Q: A tyrosine on a helix of the target sits among several loops of the starting antibody Fv. The target is a BMC domain-containing protein from an unclassified Caudoviricetes virus.

Target: MMGRMQVKDVESTKRVLSMADDQSKLILTEALGSGVAVIEVAGSSYSAYASIVLDKESAVILGERLIEFGSQP

Starting design: VH: EVQLVESGGGVVQPGRSLRLSCAASEFDFMFYPMHWVRQAPGKGLEWVALITLMGGIIYYADSVKGRFTISRDNSKNTLYLQMNSLRAEDTAVYYCARDDYSSDSGSHALGVWGQGTTVTVSS VL: EIVMTQSPAFMSATPGDKVNISCKASQDVSSFLNWYQQKPGEAAIFIIQEASKLQPGISPRFSGSGYGTDFTLTINNIESEDAAYYFCLQTYDTPFTFGGGTKVEIK

How should I read what follows?

A: Every structure and binding effect here is a computational prediction, not a laboratory measurement. Numbering runs sequentially along each chain. Binder residues are marked VH or VL; the others, like that tyrosine, Tyr46, are the target's.

Q: The first mutant changes VH phenylalanine 31 to threonine and VH leucine 50 to valine. The originals rest on Val53 and Tyr46, respectively. Is predicted binding better, worse or the same?

A: About the same, so the start remains the working design. Both smaller side chains still reach their partners.

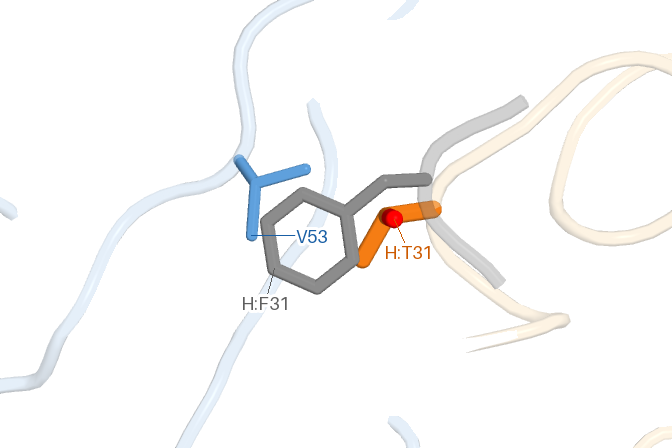
VH phenylalanine 31 to threonine beside Val53, with old side chains gray, new ones orange and target residues blue. Here and below, any dashes link polar atoms that lie close in one sampled model; only those that persist from model to model count as bonds in the text.

Q: Does VH phenylalanine 31 to tyrosine, with VH serine 103 to aspartate, weaken or strengthen the modelled grip? That serine has no steady contact.

A: Neither. VH Tyr31 keeps the Val53 contact, and VH Asp103 finds no lasting partner.

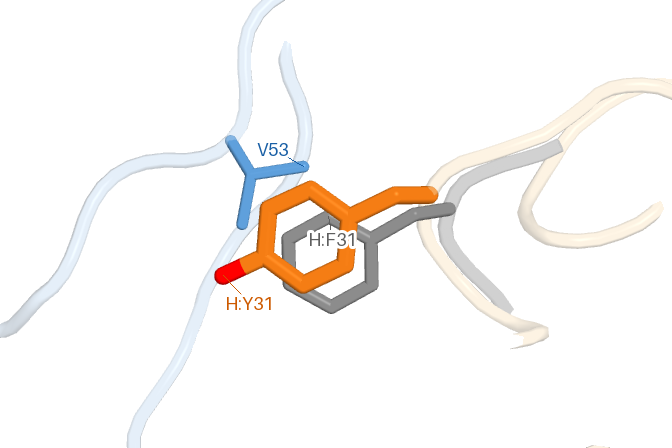
VH phenylalanine 31 to tyrosine, beside Val53.

Q: VH Tyr59 lies against Tyr46. Is binding predicted to improve with VH tyrosine 59 to tryptophan and VH phenylalanine 31 to histidine?

A: No, it is about the same. VH His31 still meets Val53, while VH Trp59 loses Tyr46, suggesting that contact is dispensable.

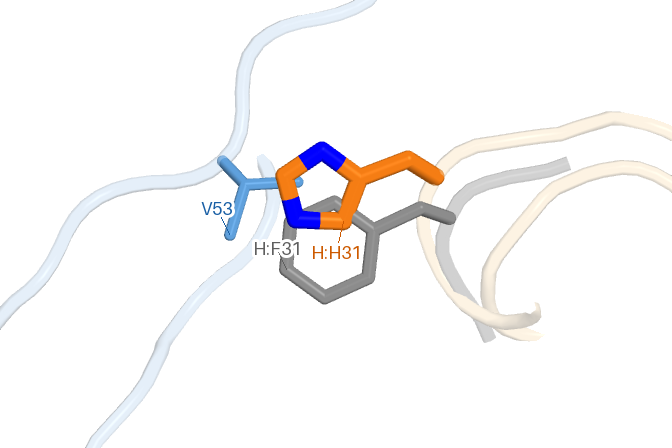
VH phenylalanine 31 to histidine, beside Val53.

Q: VH Met30 touches Val36. How does VH methionine 30 to leucine, with VH phenylalanine 31 to tyrosine, compare?

A: Predicted binding is better, and this becomes the working design. VH Leu30 moves onto Val38 and Val53, and VH His108 gains a hydrogen bond to the Tyr49 backbone. Branched leucine may suit these strand valines. The tyrosine's earlier neutral showing points to the leucine, though it is never tried alone.

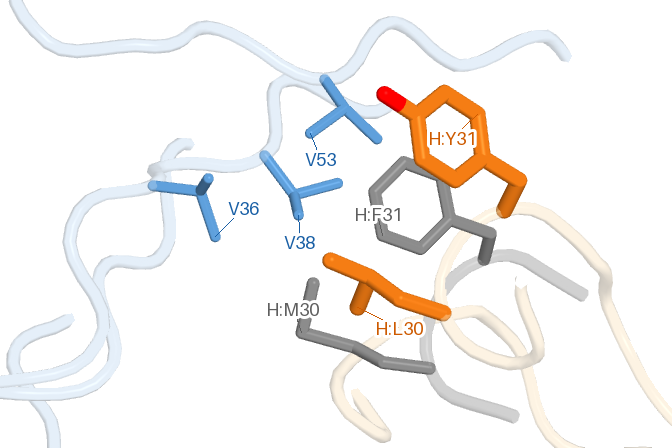
VH methionine 30 to leucine and phenylalanine 31 to tyrosine, with Val36, Val38 and Val53.

Q: VH His108 also lies against Tyr46 and Tyr49, and VL Thr94 against Tyr46. What do VH histidine 108 to tyrosine and VL threonine 94 to serine do to the grip?

A: They are predicted to weaken it greatly. No reliable bound arrangement emerges, so disruption around Tyr46 is only a guess.

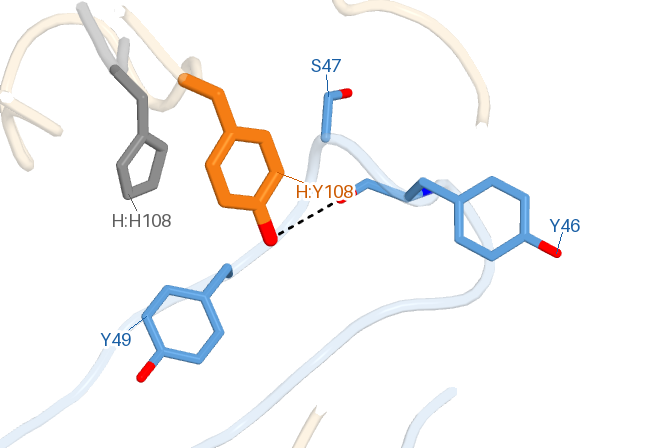
VH histidine 108 to tyrosine, with Tyr46, Ser47 and Tyr49.

Q: In CDR-H3, VH Asp99 hydrogen-bonds to Tyr46 and VH Tyr101 grazes Tyr49. Do VH aspartate 99 to glutamate and VH tyrosine 101 to arginine help?

A: Yes, predicted binding improves, and both carry forward. VH Glu99 keeps the hydrogen bond and also presses against Tyr46, plausibly through its extra length. VH Arg101 reaches Ala50. VH His108 gains a bond to the Tyr46 backbone, although VL Tyr92 loses one to Ser47.

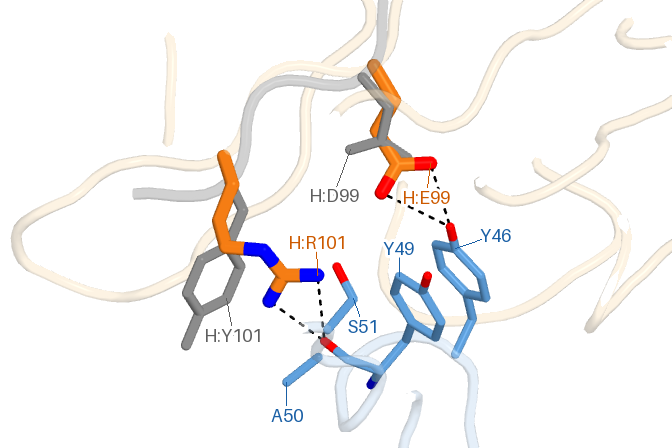
VH aspartate 99 to glutamate and tyrosine 101 to arginine, with Tyr46, Tyr49 and Ala50.

Q: VH Leu53, in CDR-H2, sits on Val38 and Ser51. Is VH leucine 53 to isoleucine, with VH arginine 101 to glycine, better, worse or the same?

A: Worse, by prediction. VH Ile53 trades Ser51 for Glu40, VH Gly101 loses Ala50, and the new VH His108 bond disappears. Altered branching or a floppier loop could be responsible.

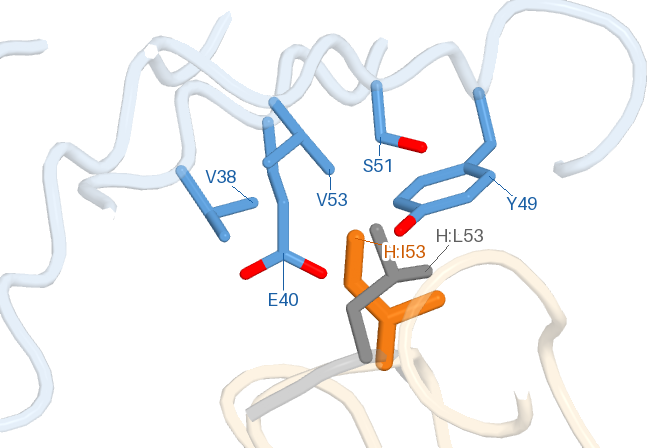
VH leucine 53 to isoleucine, with Val38, Glu40 and Ser51.

Q: Do VH glutamate 99 to valine and VH arginine 101 to leucine, replacing partners of Tyr46 and Ala50, weaken or strengthen the grip?

A: The modelled grip weakens sharply. VH Leu101 touches Tyr49, but valine cannot hydrogen-bond to Tyr46, which also loses contacts with VH His108, VL Asp93 and VL Thr94. The carboxylate may hold this cluster together.

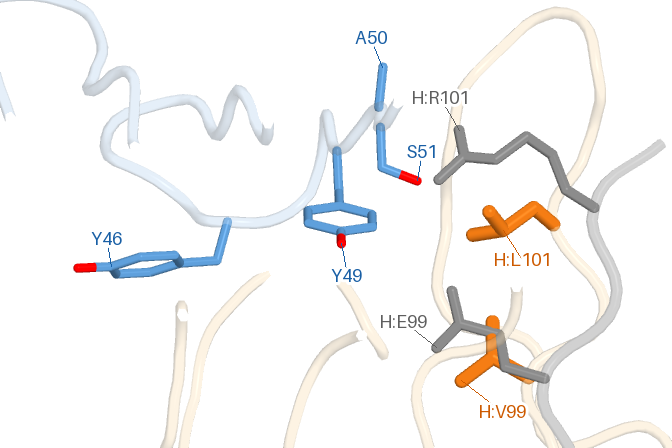
VH glutamate 99 to valine and arginine 101 to leucine, with Tyr46, Tyr49 and Ala50.

Q: VH Ile57 covers Ile27 and Tyr49, while VL Tyr92 touches Ser45 and pairs backbones with Ser47. Is binding better with VH isoleucine 57 to alanine and VL tyrosine 92 to arginine?

A: No, it is predicted to be worse. VH Ala57 no longer reaches Ile27, and VL Arg92 only brushes Ser47. New CDR-H2 backbone bonds to Glu40 apparently fail to compensate.

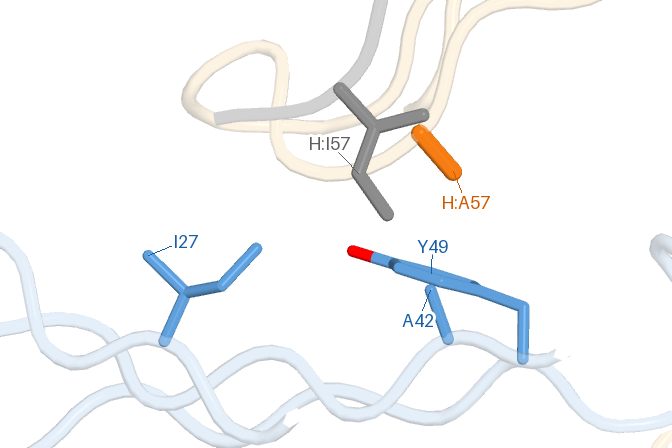
VH isoleucine 57 to alanine, with Ile27 and Tyr49.

Q: How do VH tyrosine 31 to phenylalanine, over Val53, and VH leucine 53 to tyrosine, over Val38 and Ser51, compare with the working design?

A: Far worse in the prediction. VH Tyr53 adds a hydrogen bond to Ser51, but VH Met54 comes off Val38. Since VH position 31 has proved tolerant, the bulky ring at 53 is the likelier cause.

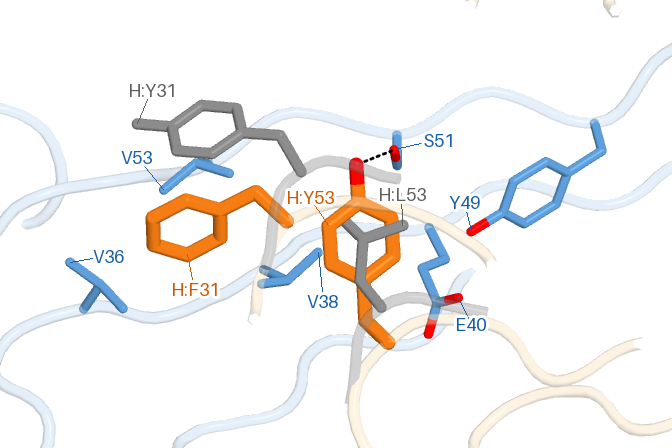
VH leucine 53 to tyrosine and tyrosine 31 to phenylalanine, with Val38, Ser51 and Val53.

Q: VH Leu30 now only skims the valines. What happens to the grip with VH leucine 30 to valine and VH isoleucine 57 to arginine, beside Ile27 and Tyr49?

A: It is expected to weaken. VH Val30 hardly reaches Val53, and VH Arg57 gives up nonpolar packing to sit near Lys25, where like charges probably repel.

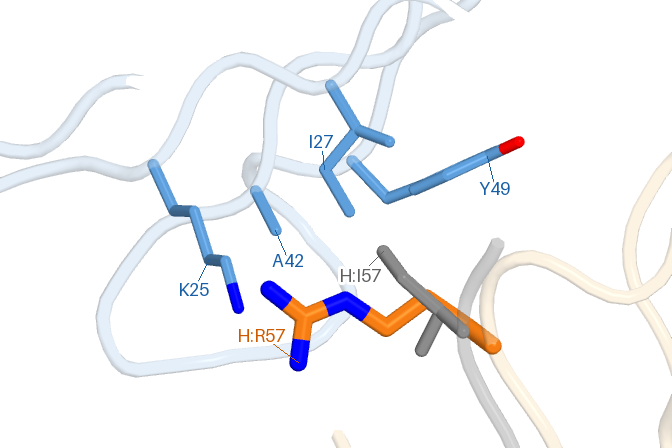
VH isoleucine 57 to arginine, with Lys25, Ile27 and Tyr49.

Q: Does binding improve with VH leucine 50 to arginine, against Tyr46, and VH leucine 53 to lysine, against Val38 and Ser51?

A: No, the prediction is far worse, with no dependable complex to inspect. Burying charges where leucines packed is plausibly costly.

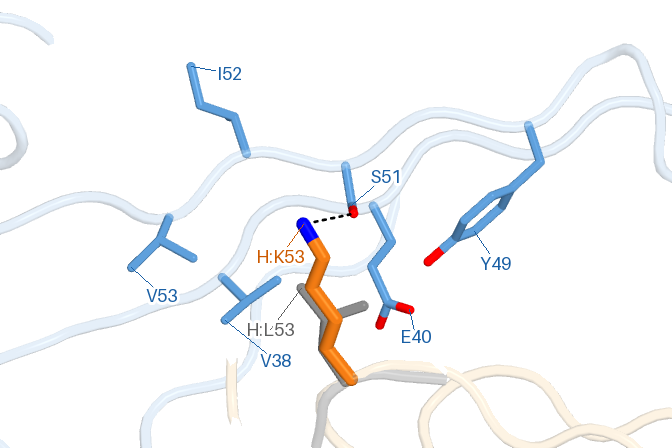
VH leucine 53 to lysine, with Val38, Glu40 and Ser51.

Q: VH Gly56 lies lightly against Ile27 and Glu40. Is VH glycine 56 to isoleucine, with VH leucine 53 to phenylalanine, better, worse or the same?

A: Predicted binding is far worse. Yet VH Phe53 adds Val53, and VH Ile56 meets Val10, Val16, Ile27 and Thr29. These contacts do not explain the loss, though the added bulk may strain the loop.

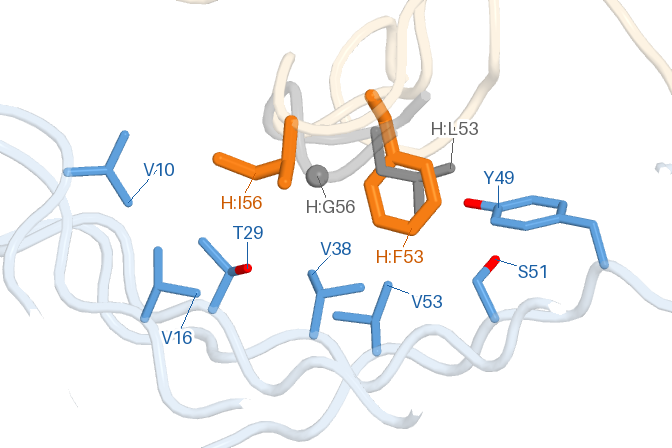
VH leucine 53 to phenylalanine and glycine 56 to isoleucine, with Val10, Val16, Val38 and Val53.

Q: Do VH arginine 101 to valine, at Ala50, and VL tyrosine 92 to tryptophan, at Ser45 and Ser47, weaken or strengthen the grip?

A: Neither, the computed grip is essentially unchanged. VL Trp92 keeps the backbone pairing with Ser47. VH Val101 has no steady contact, so touching Ala50 seems optional.

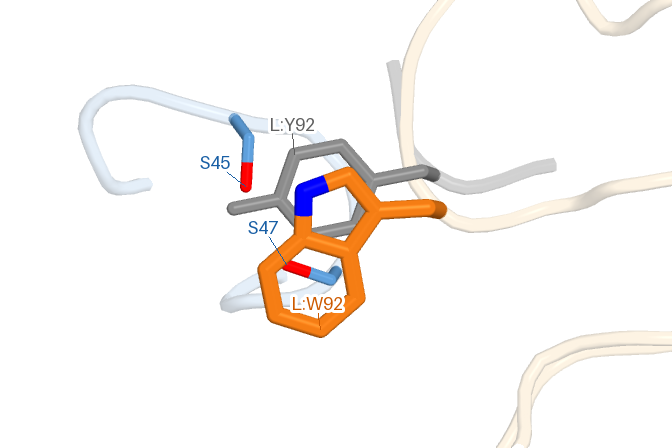
VL tyrosine 92 to tryptophan, with Ser45 and Ser47.

Q: Is binding better with VH glycine 56 to glutamate, near Ile27 and Glu40, and VL tyrosine 92 to histidine, beside those serines?

A: Yes, it is predicted to be better, and both enter the working design. VH Glu56 forms a salt bridge with Lys14 and lies along Val16 and Ile27. VL His92 hydrogen-bonds to Ser47 and pairs backbones with both Tyr46 and Ser47. Either the charge match or the smaller polar ring could account for the gain.

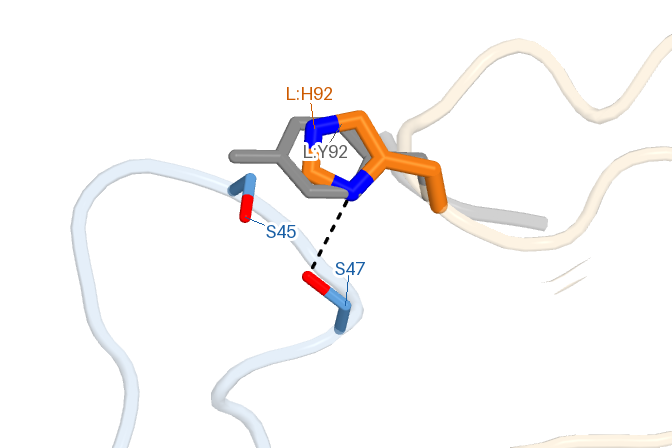
VL tyrosine 92 to histidine, with Ser45 and Ser47.

Q: VH Thr52 hydrogen-bonds to Glu40 and touches Tyr49, while VL Phe96 rests on Tyr46. How do VH threonine 52 to serine and VL phenylalanine 96 to tyrosine fare?

A: Far worse, by prediction. Both keep their contacts, but VL His92 loses its backbone pairing and VL Phe32 leaves Ser47. Small changes may displace CDR-L3, though which is responsible is unclear.

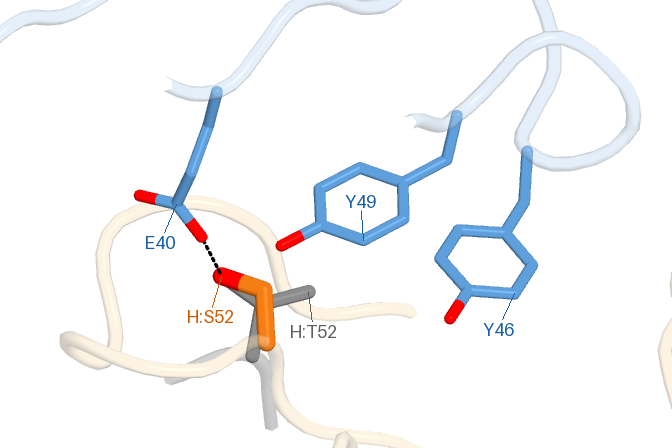
VH threonine 52 to serine, with Glu40, Tyr46 and Tyr49.

Q: Which design is best overall?

A: The one with VH Leu30, Tyr31, Glu56, Glu99 and Arg101, plus VL His92. It is predicted to bind far better than the start, with a confidently modelled interface.

Final design: VH: EVQLVESGGGVVQPGRSLRLSCAASEFDFLYYPMHWVRQAPGKGLEWVALITLMGEIIYYADSVKGRFTISRDNSKNTLYLQMNSLRAEDTAVYYCAREDRSSDSGSHALGVWGQGTTVTVSS VL: EIVMTQSPAFMSATPGDKVNISCKASQDVSSFLNWYQQKPGEAAIFIIQEASKLQPGISPRFSGSGYGTDFTLTINNIESEDAAYYFCLQTHDTPFTFGGGTKVEIK

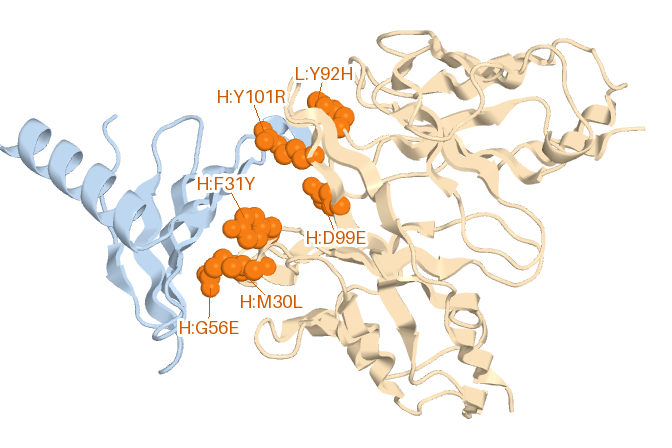
The final complex, target pale blue and binder pale orange, with changed side chains as orange spheres.

Q: What does this target want from a binder?

A: The predictions favor enclosing Tyr46 with a carboxylate at VH 99, histidine at VH 108, and close packing from VH Leu50, VL Thr94 and VL Phe96. Beside it, VL His92 supplies hydrogen bonds to Ser47.

On the strands, they favor leucines at VH 30 and 53 and VH Met54 around Val38, VH Ile57 on Ile27, VH Thr52 bonded to Glu40, and VH Glu56 facing Lys14. VH 31 and 101 appear more forgiving.

They disfavor aromatic rings at VH 53, positive charge at VH 50, 53 or 57, and losing the acid at VH 99. Because substitutions come in pairs, these individual preferences remain inferences.